Engineer: The target is the phosphohistidine phosphatase SixA from an unclassified Colwellia: MRIFVMRHGQAQAMAPSDKGRELTAVGQGEAEIMAKKLVHQKEHFDAIFVSPYVRAQQTAKIVKNILATTTTLTTLEFITPEDSAQQMHNYIDVTFIDNAQANVLIVSHMPLVCYLVEEFTCGQHAPLFETASIAVIDYDISTAKGRLVSHTTPNSL

The starting nanobody, numbered sequentially along its chain, is: QVQLVESGGGLVQAGGSLRLSCAASGNIHEILGMGWYRQTPGSQRELVATIAAVNNEFAGNTNYVDSVKGRFTISGDNAKNTVYLQMSSLKPEDTAVYYCNLYTLDTEYDRVYLYWGQGTQVTVSS

Co-folded model of the target and the binder:
């Protein structure tokens, strides 16, 4: 299966709560750039998982709308900035054991997105994410091993 | 509103057996699956076993970490909202606090929740 790990776009520095911080205009543009790259690559997702935080929800919504997909956004309460990457790894294994060719998008936060790449690549990669960056992992659920395919930023062509 | 209660831990001799139980209660939406994890002091929680739910029944696929394959069996009782871990051929290395977890889906809002129990101590003496 292929796992796309995406950090939310740039968000406001201040809001009444951290969970409620919204994307800036820059962050919206970053998400649009990355979604257009996914369209150009003809990517399709069988599932889109997103953090409950507003900035992640907004990022995922932009991606969904530009992809023009009917795939629902599923909110996972356990992919917030401070959550364990192991919880998401186990959720993937339980959910996709019978659909090992699925493509999935995960929209989350630093530092968790770094640890997700590390978790799925057996400790081989732990990249820092710029806002709206996407890491792609070719994950074999039968062996629980993954390979980092690419790590793309809004500023890269 | 969801509570998980582990039971069945204790002290056992190496080569012995224990059965852990995890009972879920409260306002439980659609169950996606349950799992057992263990933790030793100074370490992160590690997966032990998982069971997937199909139509709120524990009849889905099971998964085990390699170190427990052939010794541990995860199973469920849908009528009791309870998951079991049958542990046999226990080793001193199995000594840990065992936690259960529960994934639920709120289909009204397409939202997945994760709940944890408080843990039960398993101690395996040589």

Analyst: All structures and binding effects here are computed, with no binder made or measured.

Engineer: The first design combines L32Y, D110L, R111N and V112W. In the starting binder, our reference, Leu32 in CDR1 grazes target Tyr91 and Val94. In CDR3, Asp110 and Val112 form backbone hydrogen bonds with the target around Thr75, and Arg111 makes a salt bridge with target Glu77. What happens?

Analyst: It comes out far behind in the prediction, with no reliable placement on the target. Losing the salt bridge and crowding the paired backbones with tryptophan are plausible causes, but their effects cannot be separated.

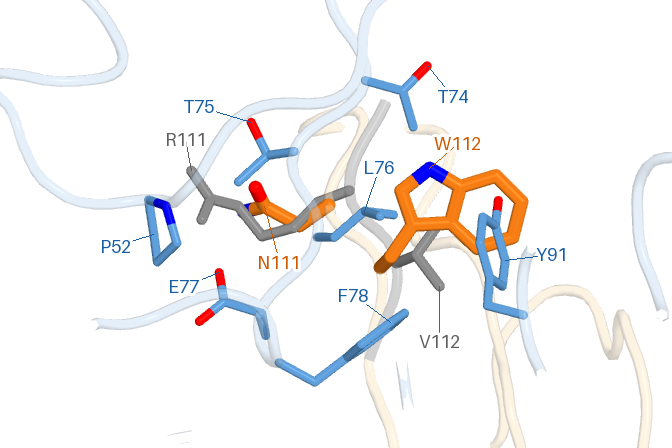
V112W and R111N are overlaid on the reference pose near target Thr75, Glu77 and Phe78, with old side chains gray, new ones orange and target residues blue. In every panel, a dashed line is a polar contact in that particular model; the text counts only contacts that most of the models share.

Engineer: What about Y113K? This CDR3 tyrosine rests against target Glu77.

Analyst: That is a large predicted loss, and the binding geometry becomes uncertain. Lysine beside glutamate looks attractive, but a flexible charged chain apparently cannot replace the ring's broad surface.

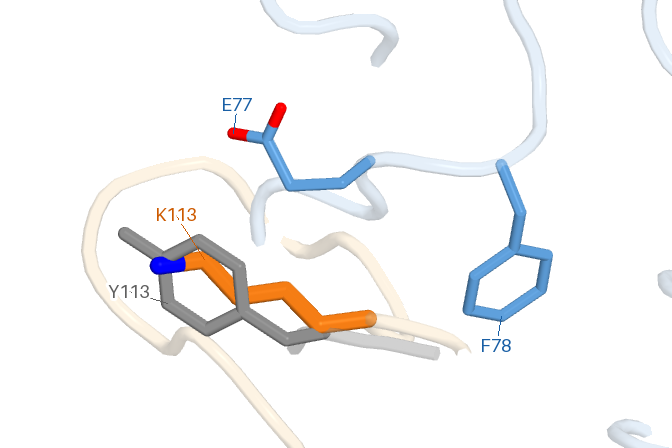
Y113K is overlaid on the reference pose beside target Glu77 and Phe78.

Engineer: Next come A52L, Y103I, D110I and R111L. Ala52 in CDR2 skims target Val94. Tyr103 in CDR3 lies against target Phe78 and Tyr91 and hydrogen-bonds to the backbone of Gln87. Binder Asp110 and Arg111 engage target Thr75, with the arginine also reaching Glu77.

Analyst: The calculation strongly disfavors the set and finds no dependable complex. Exchanging aromatic and charged groups for aliphatic ones probably gives up specific interactions that hydrophobicity alone cannot replace.

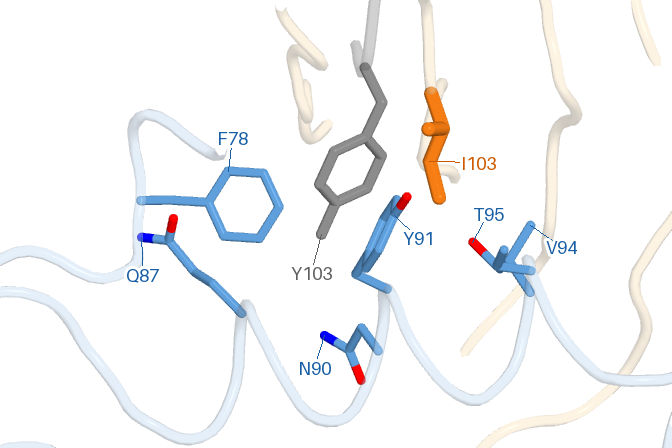
Y103I is shown with target Phe78, Gln87 and Tyr91.

Engineer: How do T50S, D110S, Y113P and L114M fare? Thr50 in CDR2 touches target Val94. In CDR3, Asp110 pairs with target Thr75, Tyr113 meets target Glu77, and Leu114 contacts target Phe78 and Gln87.

Analyst: They are predicted to be very damaging, leaving no credible binding arrangement. Proline is one suspect, since it removes the ring and constrains the backbone beside the paired segment, though any of the substitutions could contribute.

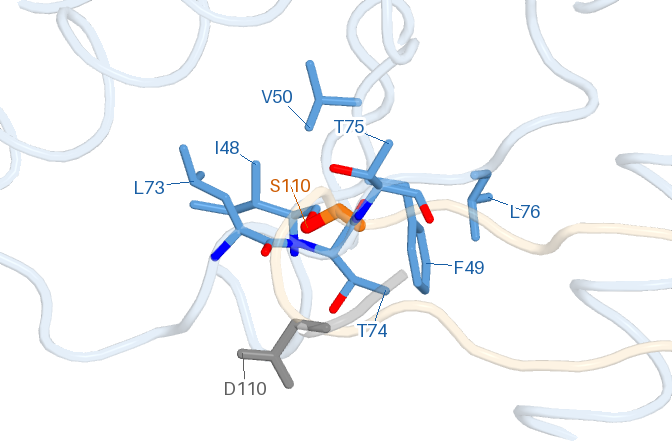
D110S is overlaid on the reference pose near target Thr74, Thr75 and Leu76.

Engineer: And L114V alone, changing that leucine against target Phe78 and Gln87?

Analyst: It comes out behind in the prediction, without a well-defined pose. Valine is shorter and branches nearer the backbone, so it may not reach the surface leucine covers.

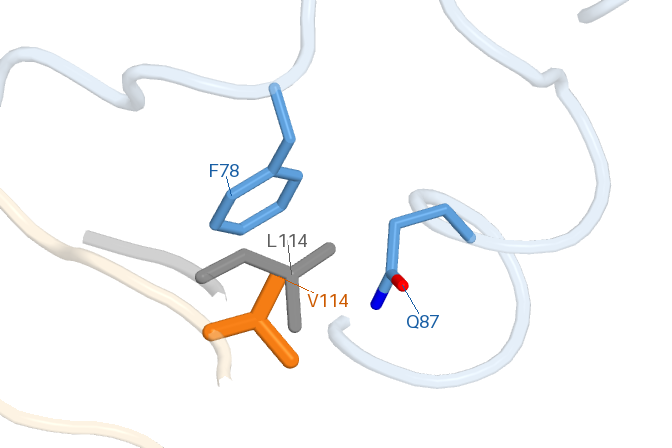
L114V appears beside target Phe78 and Gln87.

Engineer: What does L32F do? The binder's leucine only brushes target Tyr91 and Val94.

Analyst: It brings a predicted loss, and the binder's placement is unsettled. The original contact is too light to explain this, though a larger ring might disturb CDR1 itself.

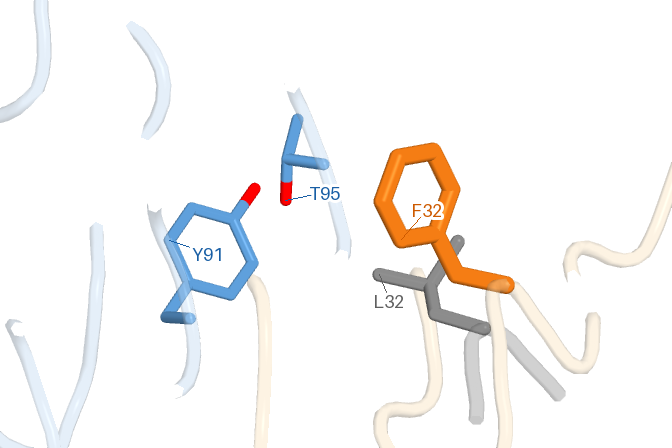
L32F is shown near target Tyr91 and Thr95.

Engineer: Consider V112L. The valine's backbone bonds to target Thr75 and Glu77, while its side chain nestles against target Leu76 and Phe78.

Analyst: Leucine is heavily disfavored by the calculation, and no convincing complex emerges. Valine's compact, beta-branched shape suits an extended backbone. I infer that leucine either crowds the site or supports the strand pairing less well.

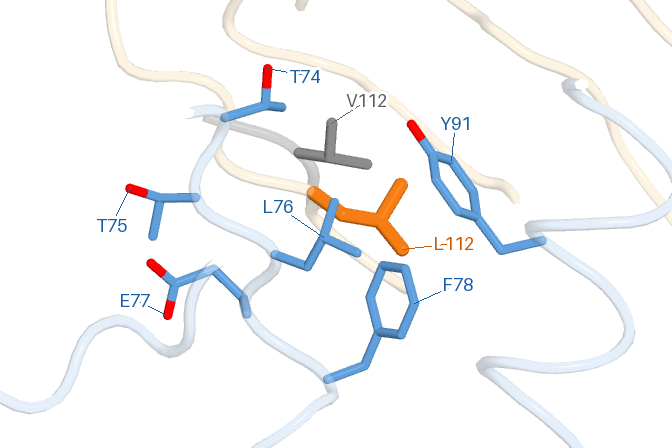
V112L is overlaid on the reference pose among target Thr75, Leu76, Glu77 and Phe78.

Engineer: What about Y103I by itself? It replaces the ring that meets target Phe78 and Tyr91, and the hydroxyl available to target Gln87.

Analyst: It is predicted to be damaging. There is no trustworthy pose to inspect, but isoleucine probably matches those aromatic neighbors less well than a flat ring does.

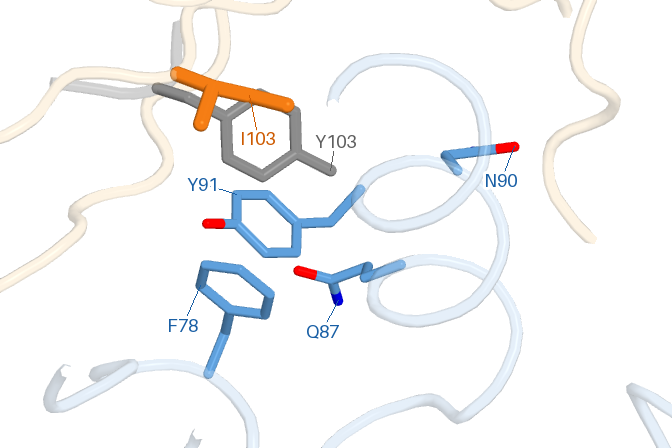
Y103I is drawn with target Phe78, Gln87, Asn90 and Tyr91.

Engineer: Now take G33M, at a CDR1 glycine with no consistent target contact.

Analyst: It comes out far ahead in the prediction and becomes the reference. Met33 reaches target Asn90 and Val94, so its flexible, nonpolar chain probably fills empty space against the helix. Binder Tyr37 and Asn101 also gain hydrogen bonds to target Gln87. Meanwhile, binder Leu47 and Thr50 lose their contacts with target Asn90 and Val94, and binder Asn61 loses its bond to target Asp98.

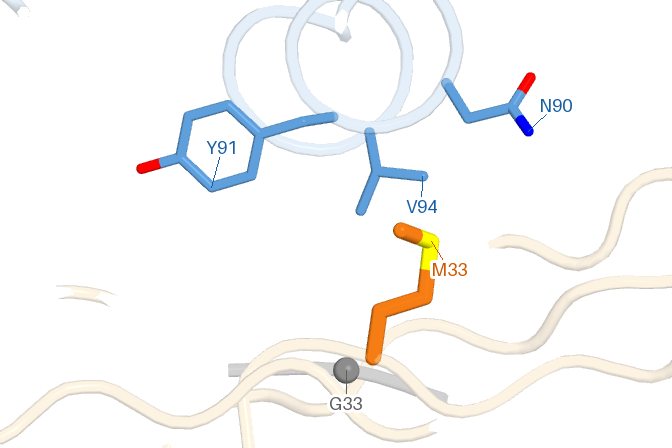
G33M is shown with target Asn90, Tyr91 and Val94.

Engineer: With Met33 in place, how does Y103I fare? Tyr103 still touches target Phe78 and Tyr91, and now bonds to both the backbone and side chain of target Gln87.

Analyst: Again there is a predicted loss. This time the complex stays defined, and isoleucine keeps the aromatic neighbors but loses the hydrogen bonds. Binder Tyr37 and Trp116 also stop pressing against target Gln87, although binder Leu47 regains target Asn90. Poorer enclosure of Gln87 may be the cost.

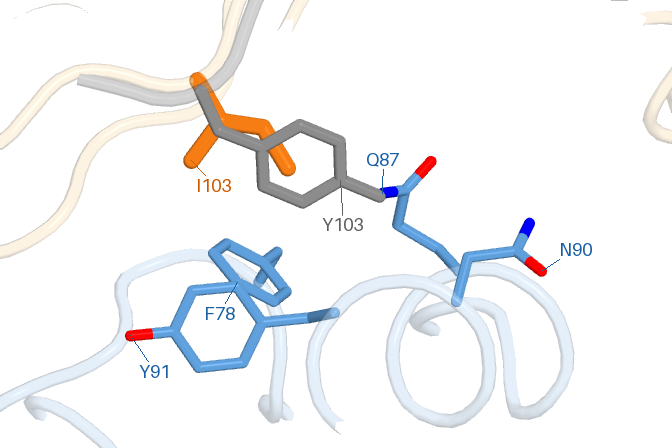
Y103I appears among target Phe78, Gln87 and Tyr91.

Engineer: What about D110Q? The aspartate's only contact is its backbone bond to target Thr75.

Analyst: The calculation favors it, so it joins Met33 in the reference. Gln110 keeps the backbone bond, touches target Thr72 and Thr74, and hydrogen-bonds to Thr74. A longer, neutral amide seems well suited to reaching these small polar residues.

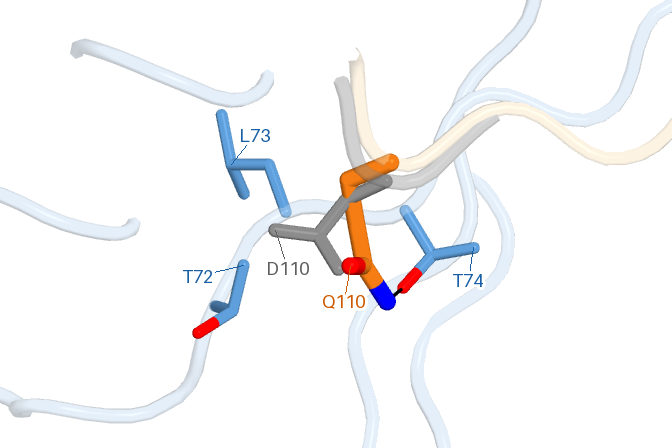
D110Q is shown beside target Thr72, Leu73 and Thr74.

Engineer: The next design has Y103Q, Q110H, R111S and Y113S. Binder Tyr103 contacts target Phe78, Gln87 and Tyr91, Gln110 lies along those threonines, and binder Arg111 and Tyr113 both engage target Glu77.

Analyst: The predicted loss is large, and the binder shifts position. His110 preserves the glutamine's contacts, but Gln103 retains only target Tyr91. Ser111 trades the salt bridge for a hydrogen bond, Ser113 hardly reaches target Glu77, and binder Val112 loses target Phe78. Stripping out the rings and charge together probably leaves too little support.

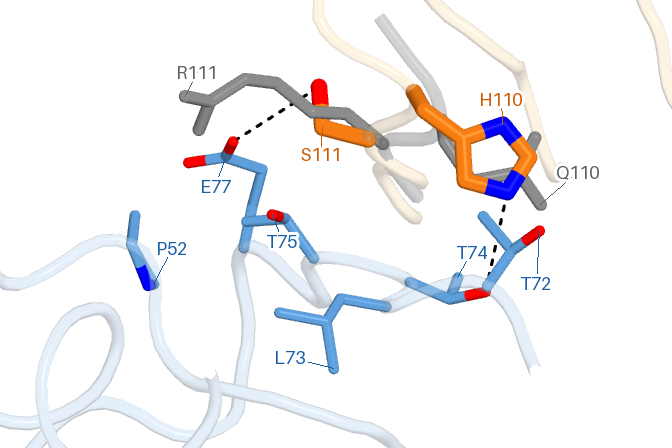
Q110H and R111S are drawn with target Thr72, Thr74, Thr75 and Glu77.

Engineer: How about M33W, Y103H, Q110N and V112F? Met33 sits against the target helix, and Gln110 against the target threonines. Tyr103 and Val112 both now touch target Phe78 and Tyr91.

Analyst: This design falls far behind in the prediction and cannot be placed reliably. Bulky rings at 33 and 112 may overfill spaces that suit the existing residues, but no single cause is isolated.

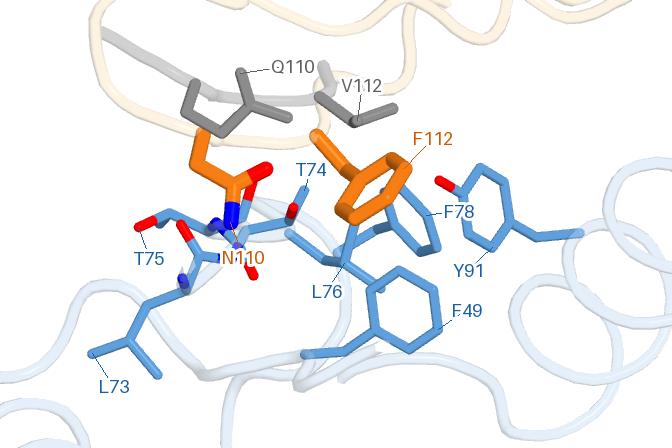
V112F and Q110N are overlaid on the reference pose near target Thr74, Leu76, Phe78 and Tyr91.

Engineer: Then there are E30R, E57R, Y103I and L105E. Binder Glu30, Glu57 and Leu105, in CDR1, CDR2 and CDR3 respectively, have no persistent target contacts. Tyr103 meets target Phe78, Gln87 and Tyr91.

Analyst: Together they are predicted to be severely damaging, with no clear binding mode. Y103I is already disfavored alone, and the contacts do not explain what the charge changes add.

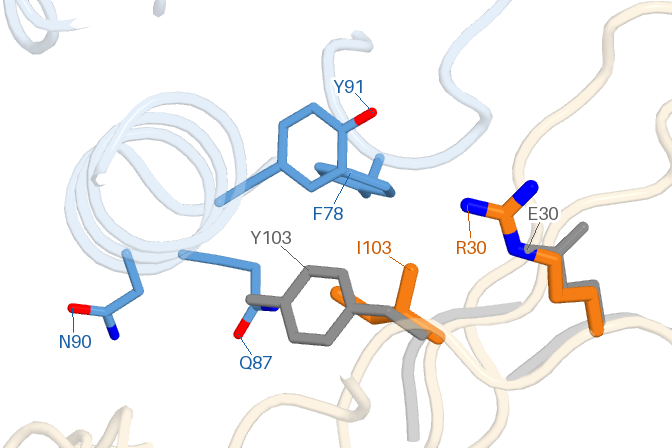
Y103I and E30R are shown with target Phe78, Gln87 and Tyr91.

Engineer: What happens with N101F, R111Y, V112A and L114I? In CDR3, Asn101 bonds to target Gln87, Arg111 pairs with target Glu77, and Val112 and Leu114 both touch target Phe78.

Analyst: The calculation strongly disfavors them and leaves the complex unresolved. The set removes polar partners and reshapes the hydrophobic contact, and either could be responsible.

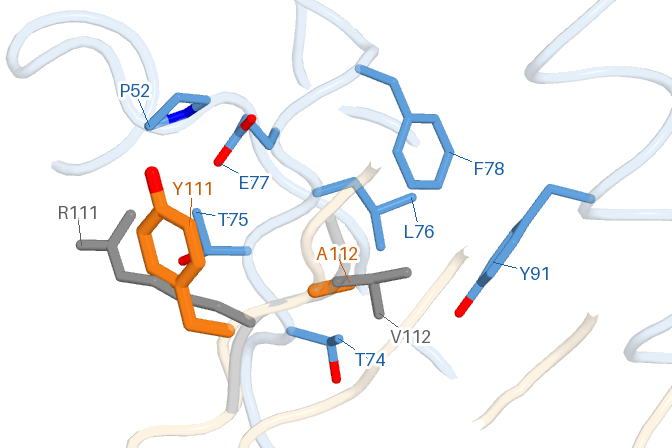
V112A and R111Y appear near target Thr75, Leu76, Glu77 and Phe78.

Engineer: And L105E alone, where the binder's leucine has no lasting target contact?

Analyst: It comes out behind in the prediction. Glutamate finds no steady partner either, but binder Gln110 loses its hydrogen bond and packing with target Thr74. That suggests an indirect effect on the shape of CDR3.

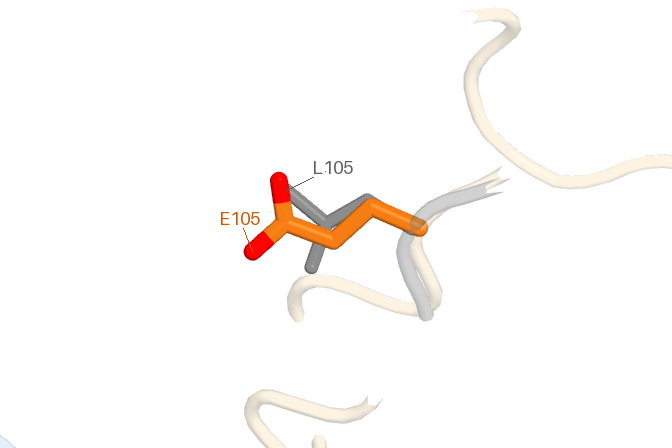
L105E is shown with no target residue close enough to draw.

Engineer: Consider E30T, N55G, Y103F and Y109E. Binder Glu30, Asn55 in CDR2 and Tyr109 in CDR3 make no regular target contacts. Tyr103 lies against target Phe78 and Tyr91 and bonds to Gln87.

Analyst: The set is predicted to be advantageous and becomes the reference. Phe103 gives up the hydrogen bonds but rests against all of those target residues, suggesting that the ring matters more than the hydroxyl. The other new residues make no steady contact, and binder Gln110 loses packing against target Thr74 while keeping its hydrogen bond. The contacts do not explain the gain, and no one substitution can take the credit.

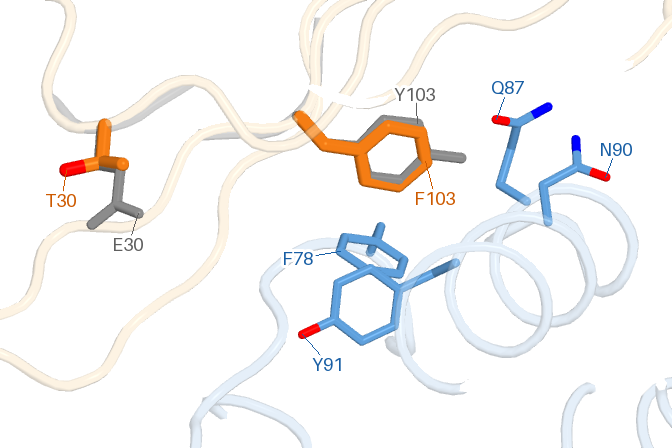
Y103F and E30T are shown with target Phe78, Gln87 and Tyr91.

Engineer: Which design is best overall?

Analyst: The one carrying E30T, G33M, N55G, Y103F, Y109E and D110Q. It comes out far ahead of the start in the prediction, with a confidently modelled interface: QVQLVESGGGLVQAGGSLRLSCAASGNIHTILMMGWYRQTPGSQRELVATIAAVGNEFAGNTNYVDSVKGRFTISGDNAKNTVYLQMSSLKPEDTAVYYCNLFTLDTEEQRVYLYWGQGTQVTVSS

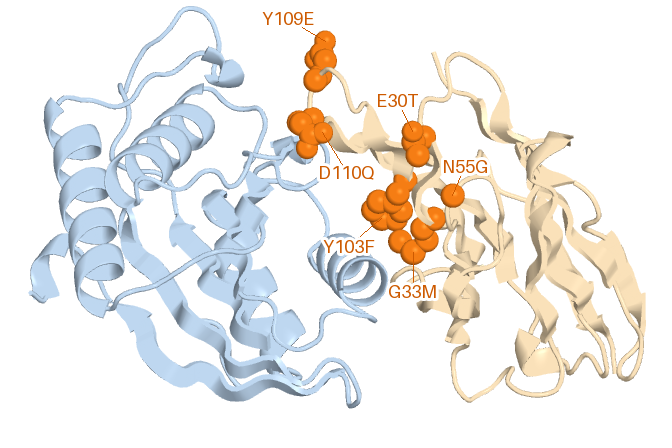
The whole final complex shows the target in pale blue and the binder in pale orange, with side chains that differ from the start as orange spheres.

Engineer: What does this target want from a binder?

Analyst: The predictions favor a CDR3 whose backbone pairs with target Thr75 and Glu77 through binder positions 110 and 112. They favor a neutral polar side chain with glutamine's reach at 110, compact valine at 112, and leucine at 114 against target Phe78. Binder Arg111 and Tyr113 supply a charge and a ring beside target Glu77, although the arginine is never changed alone.

Along the target helix, the predictions favor methionine at binder position 33 and tyrosine or phenylalanine at 103. Target Gln87 is surrounded by hydrogen bonds from binder Tyr37 and Asn101 and by the framework's Trp116 ring.

They argue against isoleucine at 103, lysine at 113, phenylalanine at 32 and glutamate at 105. Even exchanging valine and leucine at 112 or 114 is disfavored. The predicted gains traceable to single substitutions come from reaching additional target surface while preserving the side chains that already fit.